# A helical minibinder against CheX

The target is the chemotaxis protein CheX from Eubacteriales, and the starting design is a minibinder of 86 residues. All structures and binding outcomes here are computed estimates, and none has been measured.

Target sequence: MNLRIQEVFLLLIDQVLKDVTDQVGGIRLYRNDTLPSGEVCTMHATFEGGYHATLVLCAELPLLTRLAQRMLQQEHVSAQDIEDLAKEYFNVICGHIAVGLFRAEHISSRFSVPHASVGSYTPEKDTDAQSVLNYVSDQNENAQIIHCVLNESKSIKE

Starting design: VRSEREEKRELAEAYLNDSFSYRKERAEEALRAKKNGERKSRARRRARMIKRFLEVAVPDFEDVGNPPVIREVEEIFELMRKVLDR

Predicted complex (target, then binder):
Amino acid sequence: MNLRIQEVFLLLIDQVLKDVTDQVGGIRLYRNDTLPSGEVCTMHATFEGGYHATLVLCAELPLLTRLAQRMLQQEHVSAQDIEDLAKEYFNVICGHIAVGLFRAEHISSRFSVPHASVGSYTPEKDTDAQSVLNYVSDQNENAQIIHCVLNESKSIKE
Amino acid sequence: VRSEREEKRELAEAYLNDSFSYRKERAEEALRAKKNGERKSRARRRARMIKRFLEVAVPDFEDVGNPPVIREVEEIFELMRKVLDR
């Protein structure tokens, strides 16, 4: 059932995001209802193959700044360092999700090259195909995962 | 029951398509940037990030045990070593 696979994917997203962020930066993330605000880095990729979806991670800039500082072991990091980190960070997240989906459901998938950009947070428009997960860090930095299923069903009427 | 070799190949295929190709491409770009005399400090910082994130991912690859995947990981580490040298 497509809804079951989507639920597995959402559980994998949550588990992988928390685990990778802890592994990379020693930063804990918790589920929350607070939206990001101010300057954020938005990372996105598209999954294809056995599962079709877009995945977006929107993280407040201080969170990624802390991750970059820890990965580079430097106090000062440039905006380019943060963007480069965001791409690598999201690539690892997507890779672990793809492996997890294969282990759980034997679905082979792949994802597009991650994109990352910095800008002001823009709330996403609600759609039926969209799932939103909000997170807060151990230092009150907010992040948001947006998951949108593509090619939702063969029964789509137009 | 699926064979261990078949399972490892399928896991490696998922990981290769998504993580290693991207990382290898970026490693090659960092090396080209260093050889071309472009911003050396940025190329080195990119290489450091790629290497550290690959180190986070390597335990997953060792669990898979697929020789082609292991060889690609070793190739990426070698490329990053060349960028970071000096």

Two binder helices form the interface. On the first, E10 and L11 lie against CheX F102, Y15 covers CheX G95 and V99, and Y22 rests by CheX K87, N91 and V113. On the second, M49 and F53 occupy a largely nonpolar patch that includes CheX M71, L72, L85, Y89 and V92. Binder arginines 23, 26, 42 and 45 form salt bridges with the neighbouring CheX acids D81, D84 and E88. Below, residues belong to the binder unless marked as CheX or target residues.

Trial 1. The mutations are L11I/R45A/A57T/F61M. L11 touches CheX F102 and R103, R45 pairs with CheX D81, and A57 and F61 have no regular partner. The variant ranks better and becomes the best design so far. I11 stays against CheX F102, T57 reaches CheX V92, and R46 gains a salt bridge to CheX D84. Added packing and the new ion pair may outweigh the lost R45 bridge, though no single mutation can be credited.

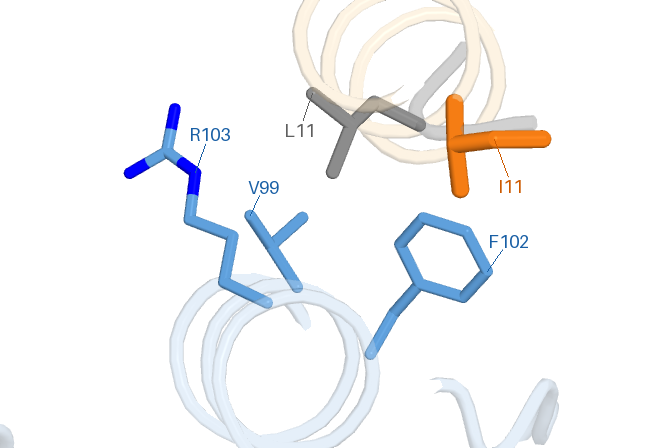
L11I beside CheX V99, F102 and R103, with the old side chain gray, the new one orange and target residues blue. Only one of the repeated predictions is pictured each time, with dashes for its possible hydrogen bonds; the discussion ignores those that don't recur across predictions.

Trial 2. E4Y/Y22Q/R46V/V56I alters E4, which is off the interface; Y22, against CheX N91, V113 and P114; R46, paired with CheX D84; and V56, against CheX Q23 and M71. Computed binding goes down, and the variant is dropped. It cannot be placed reliably on the target, but losing both an aromatic ring and a salt bridge is a plausible cause.

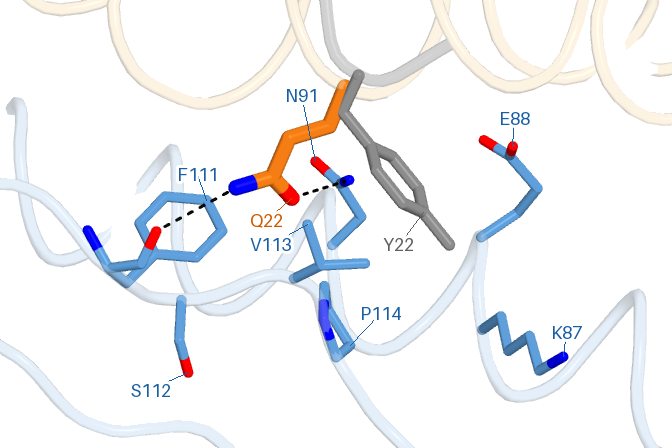
Y22Q with CheX N91, V113 and P114.

Trial 3. In E7M/Y22R/R48M/I50V, Y22 is replaced along with R48, which hydrogen-bonds to CheX Q74. E7 and I50 only graze CheX F102 and E88, respectively. The set is predicted to be deleterious and is not kept. Its binding mode is uncertain. Arginine may be a poor substitute for a ring against valine and proline, and methionine cannot reproduce the R48 hydrogen bond.

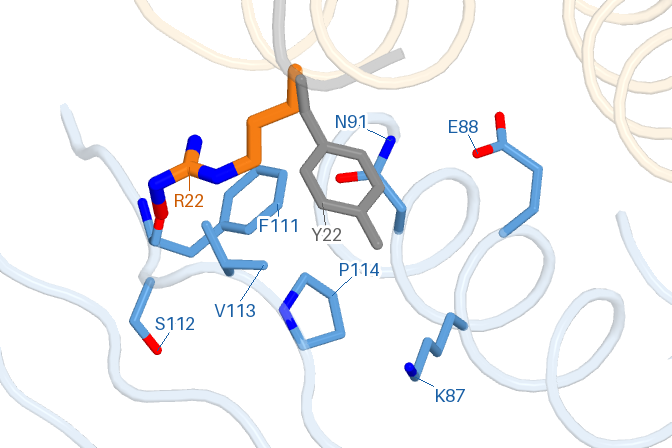
Y22R with CheX K87, N91, V113 and P114.

Trial 4. M49Y/R52V/F53I changes the middle of the second helix. M49 lies against CheX L72 and L85, R52 hydrogen-bonds to the CheX M71 backbone, and F53 sits among CheX V24, M71, L85, E88, Y89 and V92. The variant ranks far worse and is discarded, with no dependable model of the complex. Isoleucine probably underfills the F53 site, while a rigid tyrosine may not fit where methionine bends.

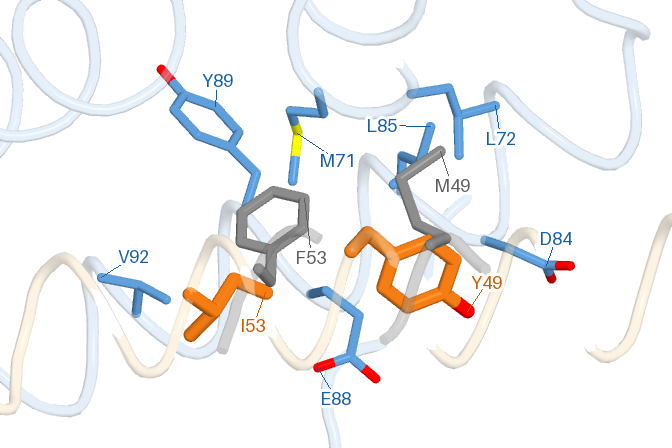
M49Y/F53I among CheX M71, L72, L85, Y89 and V92.

Trial 5. R46L/F53I/T57L replaces the partner of CheX D84, the central phenylalanine, and the threonine touching CheX V92. This is expected to reduce affinity sharply, so the best design so far stands. No clear placement emerges. F53I is shared with the previous trial, which suggests that a branched aliphatic side chain cannot stand in for the ring, although the companion mutations may contribute.

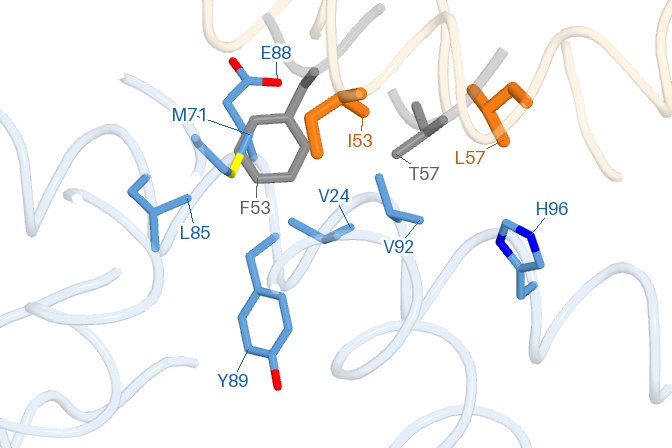
F53I/T57L near CheX V24, L85, Y89, V92 and H96.

Trial 6. Y22F/R46K/R48S/F53L removes the hydroxyl from the ring by CheX V113, swaps the cation at CheX D84, shortens the arginine over CheX L72 and puts leucine in the F53 site. Computed binding falls steeply, and the set is rejected. The complex is too uncertain to inspect. Leucine keeps the hydrophobicity of phenylalanine but lacks its broad, flat face, which may be what this site needs.

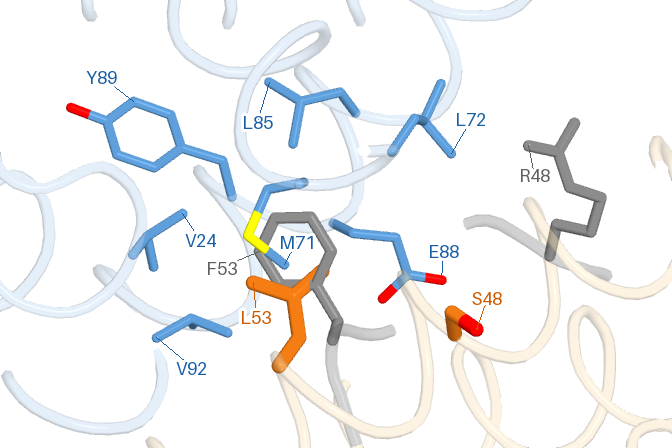
F53L/R48S with CheX M71, L72, L85, Y89 and V92.

Trial 7. E7V/V56Y/D60K acts on E7, at the fringe of CheX F102; V56, against CheX Q23 and M71; and D60, which now has no lasting contact. The combination is predicted to boost binding and is carried forward. Y56 spreads across CheX V20, Q23, V24, V92 and H96 and hydrogen-bonds to CheX D19. K60 forms a salt bridge with the same aspartate, while V7 stays peripheral. The likely benefit is a ring covering surface that valine could not reach, together with a positive charge facing an acid.

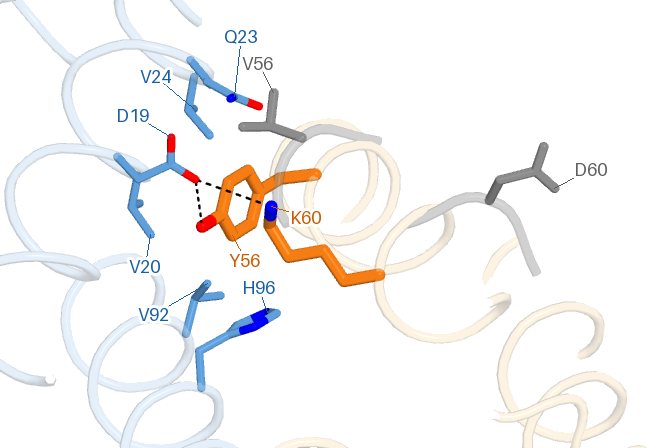
V56Y/D60K with CheX D19, V20, Q23, V24 and H96, the old binder superposed on the new pose.

Trial 8. The mutations are N17I/I50L/R52Y. N17 brushes CheX R110, I50 touches CheX E88, and R52 lies against CheX M71 while hydrogen-bonding to the CheX V24 backbone. The variant ranks much worse and is set aside. Its position on CheX is unresolved. Tyrosine, like valine earlier, may lack the flexible reach that lets R52 find a backbone carbonyl.

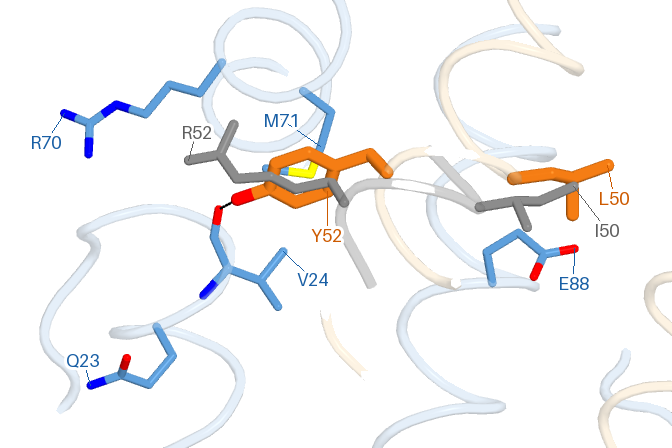
R52Y/I50L near CheX V24, R70, M71 and E88.

Trial 9. In A14I/S19A/R23Q, A14 only just reaches CheX V99, S19 hydrogen-bonds to CheX N91 through both side chain and backbone, and R23 pairs with CheX E88. The set is expected to enhance affinity greatly and becomes the best design so far. I14 now nestles against CheX A98, V99 and F102, and Y22 adds contact with CheX E88 and P114. A19 keeps the backbone bond, while Q23 gives up the salt bridge. Filling the nonpolar space beside position 14 is the likeliest explanation, though it is not tested alone.

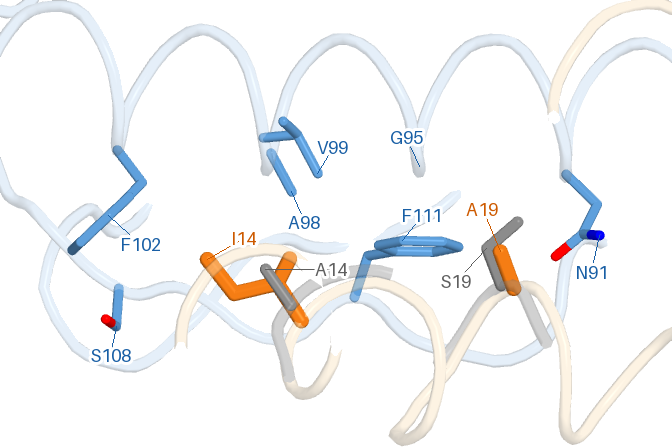
A14I/S19A with CheX N91, A98, V99 and F102.

Trial 10. R5A/R42K/R46K replaces R5, which is away from the target, and the arginines that pair with CheX D84. It is predicted to be strongly deleterious and is not adopted. K42 bridges CheX D81 and D84, but K46 loses its ion pair and the binder shifts, breaking contacts from E10 and I11 to the CheX V99–R103 stretch. Charge alone seems insufficient, perhaps because the length and broad tip of arginine help position the binder.

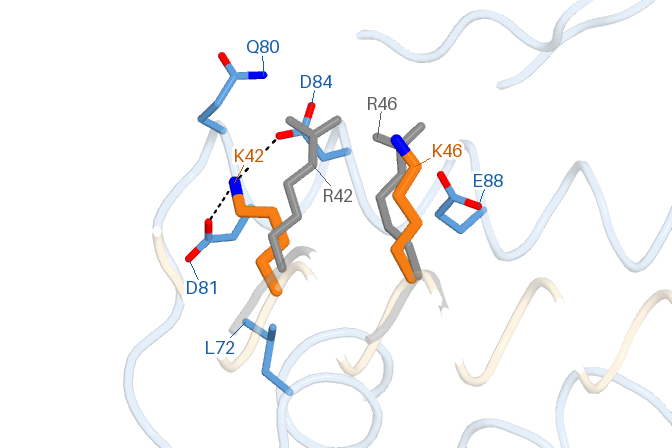
R42K/R46K with CheX Q80, D81, D84 and E88, the old binder superposed on the new pose.

Trial 11. E10D/Y15R/R42V touches both helices. E10 hydrogen-bonds to CheX S108, Y15 covers CheX V99 and hydrogen-bonds to CheX H96, and R42 pairs with CheX D84. Computed binding drops substantially, and the variant is discarded. The binder takes a different orientation, with D10 out of contact, R15 grazing CheX S108 and V42 against CheX L72. Losing several polar anchors at once probably frees it to move.

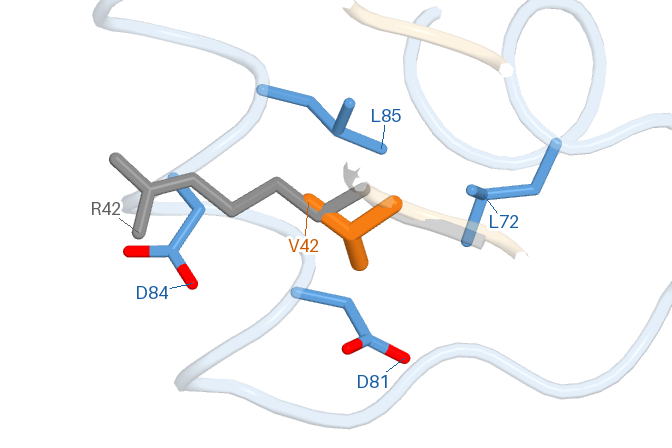
R42V near CheX L72, D81, D84 and L85, the old binder superposed on the new pose.

Trial 12. I11H/Y22F/R42E/M49Y alters I11, against CheX V99, F102 and R103; Y22, by CheX V113; R42, at CheX D84; and M49, across CheX M71, L72 and L85. The variant ranks far worse and is dropped. With no trustworthy structure, the causes are conjectural: glutamate would be repelled by the target's acids, and tyrosine may again crowd the methionine site.

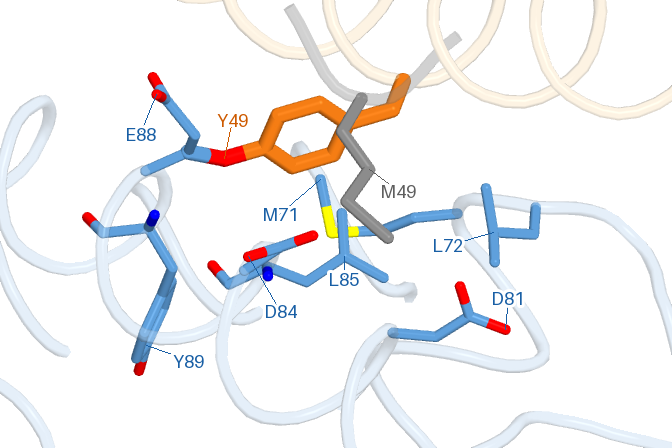
M49Y among CheX M71, L72, D81, D84 and L85.

Trial 13. I14M/F53M/Y56N replaces the side chains covering CheX A98, the patch around CheX L85, and CheX V20. It is predicted to diminish binding severely and is not retained. The modelling settles on no convincing arrangement. Removing both rings from the second helix probably leaves too much nonpolar surface uncovered.

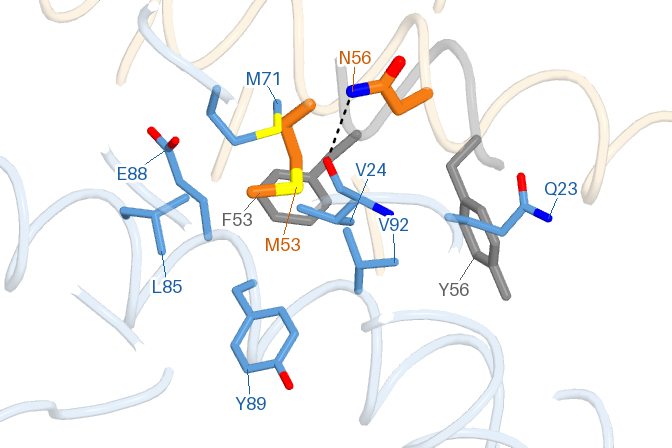
F53M/Y56N with CheX Q23, V24, M71, Y89 and V92.

Trial 14. The mutations are D18N/R26K/E62A. D18 forms a salt bridge with CheX R110 and a hydrogen bond to the CheX F111 backbone, R26 skims CheX E88, and E62 pairs with CheX R103. The change is predicted to be neutral, and the best design so far stays. N18 preserves the backbone bond, but the salt bridges from positions 18 and 62 disappear. These ion pairs apparently add little, perhaps because water competes for them.

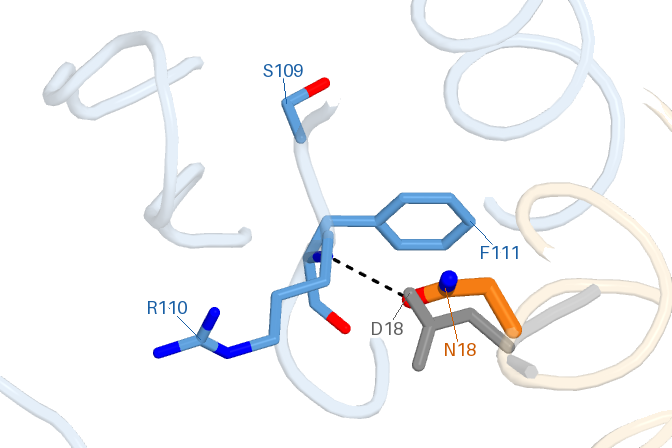
D18N beside CheX S109, R110 and F111.

Trial 15. D18L/Y22R/E62M revisits the partners of CheX R110 and R103 and replaces the ring lying between CheX K87 and P114. Computed binding goes down markedly, and the set is rejected. L18 still touches CheX R110 and F111 but loses the backbone bond. R22 hydrogen-bonds to CheX N91 and the CheX F111 backbone, yet no longer covers CheX K87, E88 or P114. Since the previous trial tolerates losing both salt bridges, the missing D18 hydrogen bond and ring packing are the likelier costs.

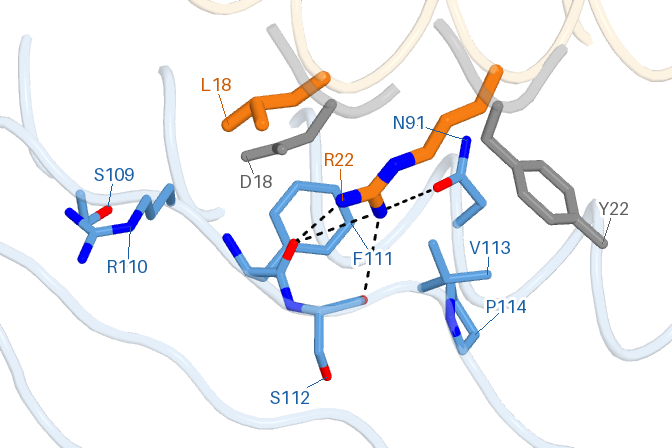
Y22R/D18L with CheX N91, R110, F111, V113 and P114.

Trial 16. Y15L/D18G/R42K/R48G changes residues that bond to CheX H96, the CheX F111 backbone, CheX D84 and the CheX L72 backbone, respectively. The variant ranks much worse and is not kept. L15 moves to CheX S108 and neither glycine holds a contact, although K42 pairs with CheX D81 and D84. The lost hydrogen bonds probably matter, and glycine may also loosen both helices.

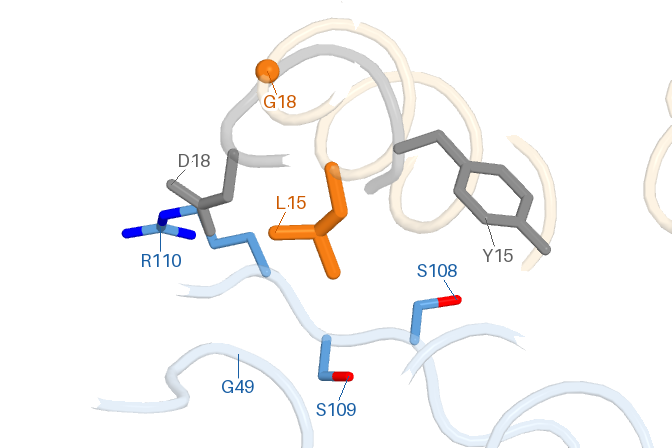
Y15L/D18G near CheX S108, S109 and R110, the old binder superposed on the new pose.

Trial 17. Y22M/Y56L/K60P replaces the ring by CheX V113 and both partners of CheX D19. It is expected to reduce affinity greatly and is set aside. M22 touches the same residues as tyrosine did, but L56 has only a backbone hydrogen bond to CheX H96, and P60 makes no stable contact. Losing the cover around CheX D19 and V20 is the likely cause, and proline may also distort the helix.

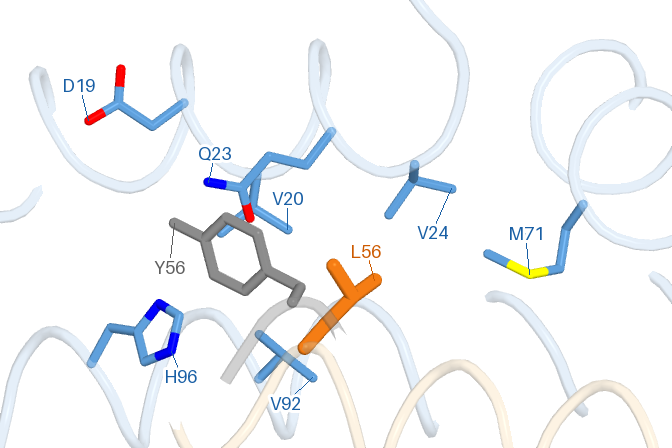
Y56L with CheX D19, V20, Q23, V24 and H96.

Trial 18. In A19M/R42Q/R48F/Y56N, the backbone of A19 bonds to CheX N91, R42 pairs with CheX D84, R48 bonds to the CheX L72 backbone, and Y56 reaches CheX D19. The set is predicted to be highly deleterious and is discarded. No reliable complex results. Asparagine is probably too short to replace Y56, and the bulk of methionine may crowd the close approach at position 19.

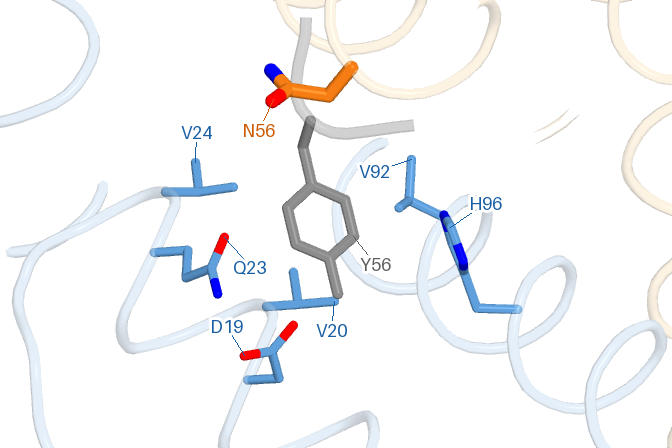
Y56N with CheX D19, V20, Q23 and V24, the variant superposed on the earlier design's pose.

The best design overall comes from trial 9 and combines E7V/L11I/A14I/S19A/R23Q/R45A/V56Y/A57T/D60K/F61M. It ranks far better than the starting design, and its interface is predicted with confidence.

Final design: VRSEREVKREIAEIYLNDAFSYQKERAEEALRAKKNGERKSRARARARMIKRFLEYTVPKMEDVGNPPVIREVEEIFELMRKVLDR

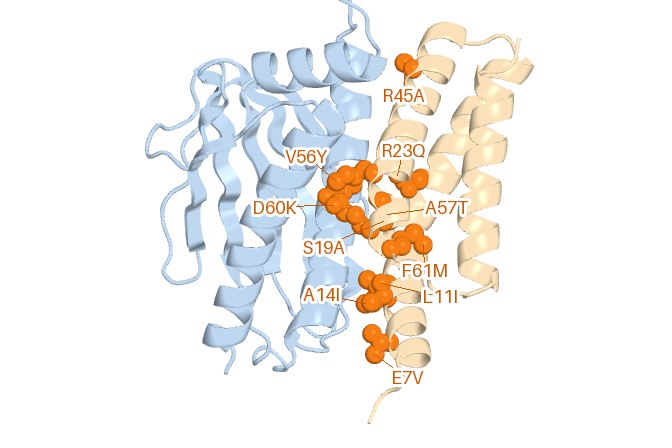
The final complex, with CheX pale blue, the binder pale orange and side chains that differ from the start as orange spheres.

Because mutations are always tested in groups, the preferences at single positions are inferences. On the second helix, the predictions favor a flexible M49 and an aromatic F53 over the patch around CheX M71, L85 and Y89. Beside them they favor tyrosine at 56, covering CheX V20 and V24 and sharing CheX D19 with a lysine at 60. Arginines suit positions 42 and 46, facing CheX D84, and 48 and 52, where they reach target backbone.

On the first helix, the predictions favor isoleucines at 11 and 14 against CheX V99 and F102, tyrosines at 15 and 22, and a small residue at 19. Position 18 suits aspartate or asparagine, either of which can hydrogen-bond to the CheX F111 backbone. Salt bridges from positions 18, 23, 45 and 62 appear dispensable. The changes to avoid are those that accompany large predicted losses: nonaromatic residues at 53, small ones in place of Y56, tyrosine at 49, replacement of the arginines facing CheX D84, and glycine or proline within the binding helices.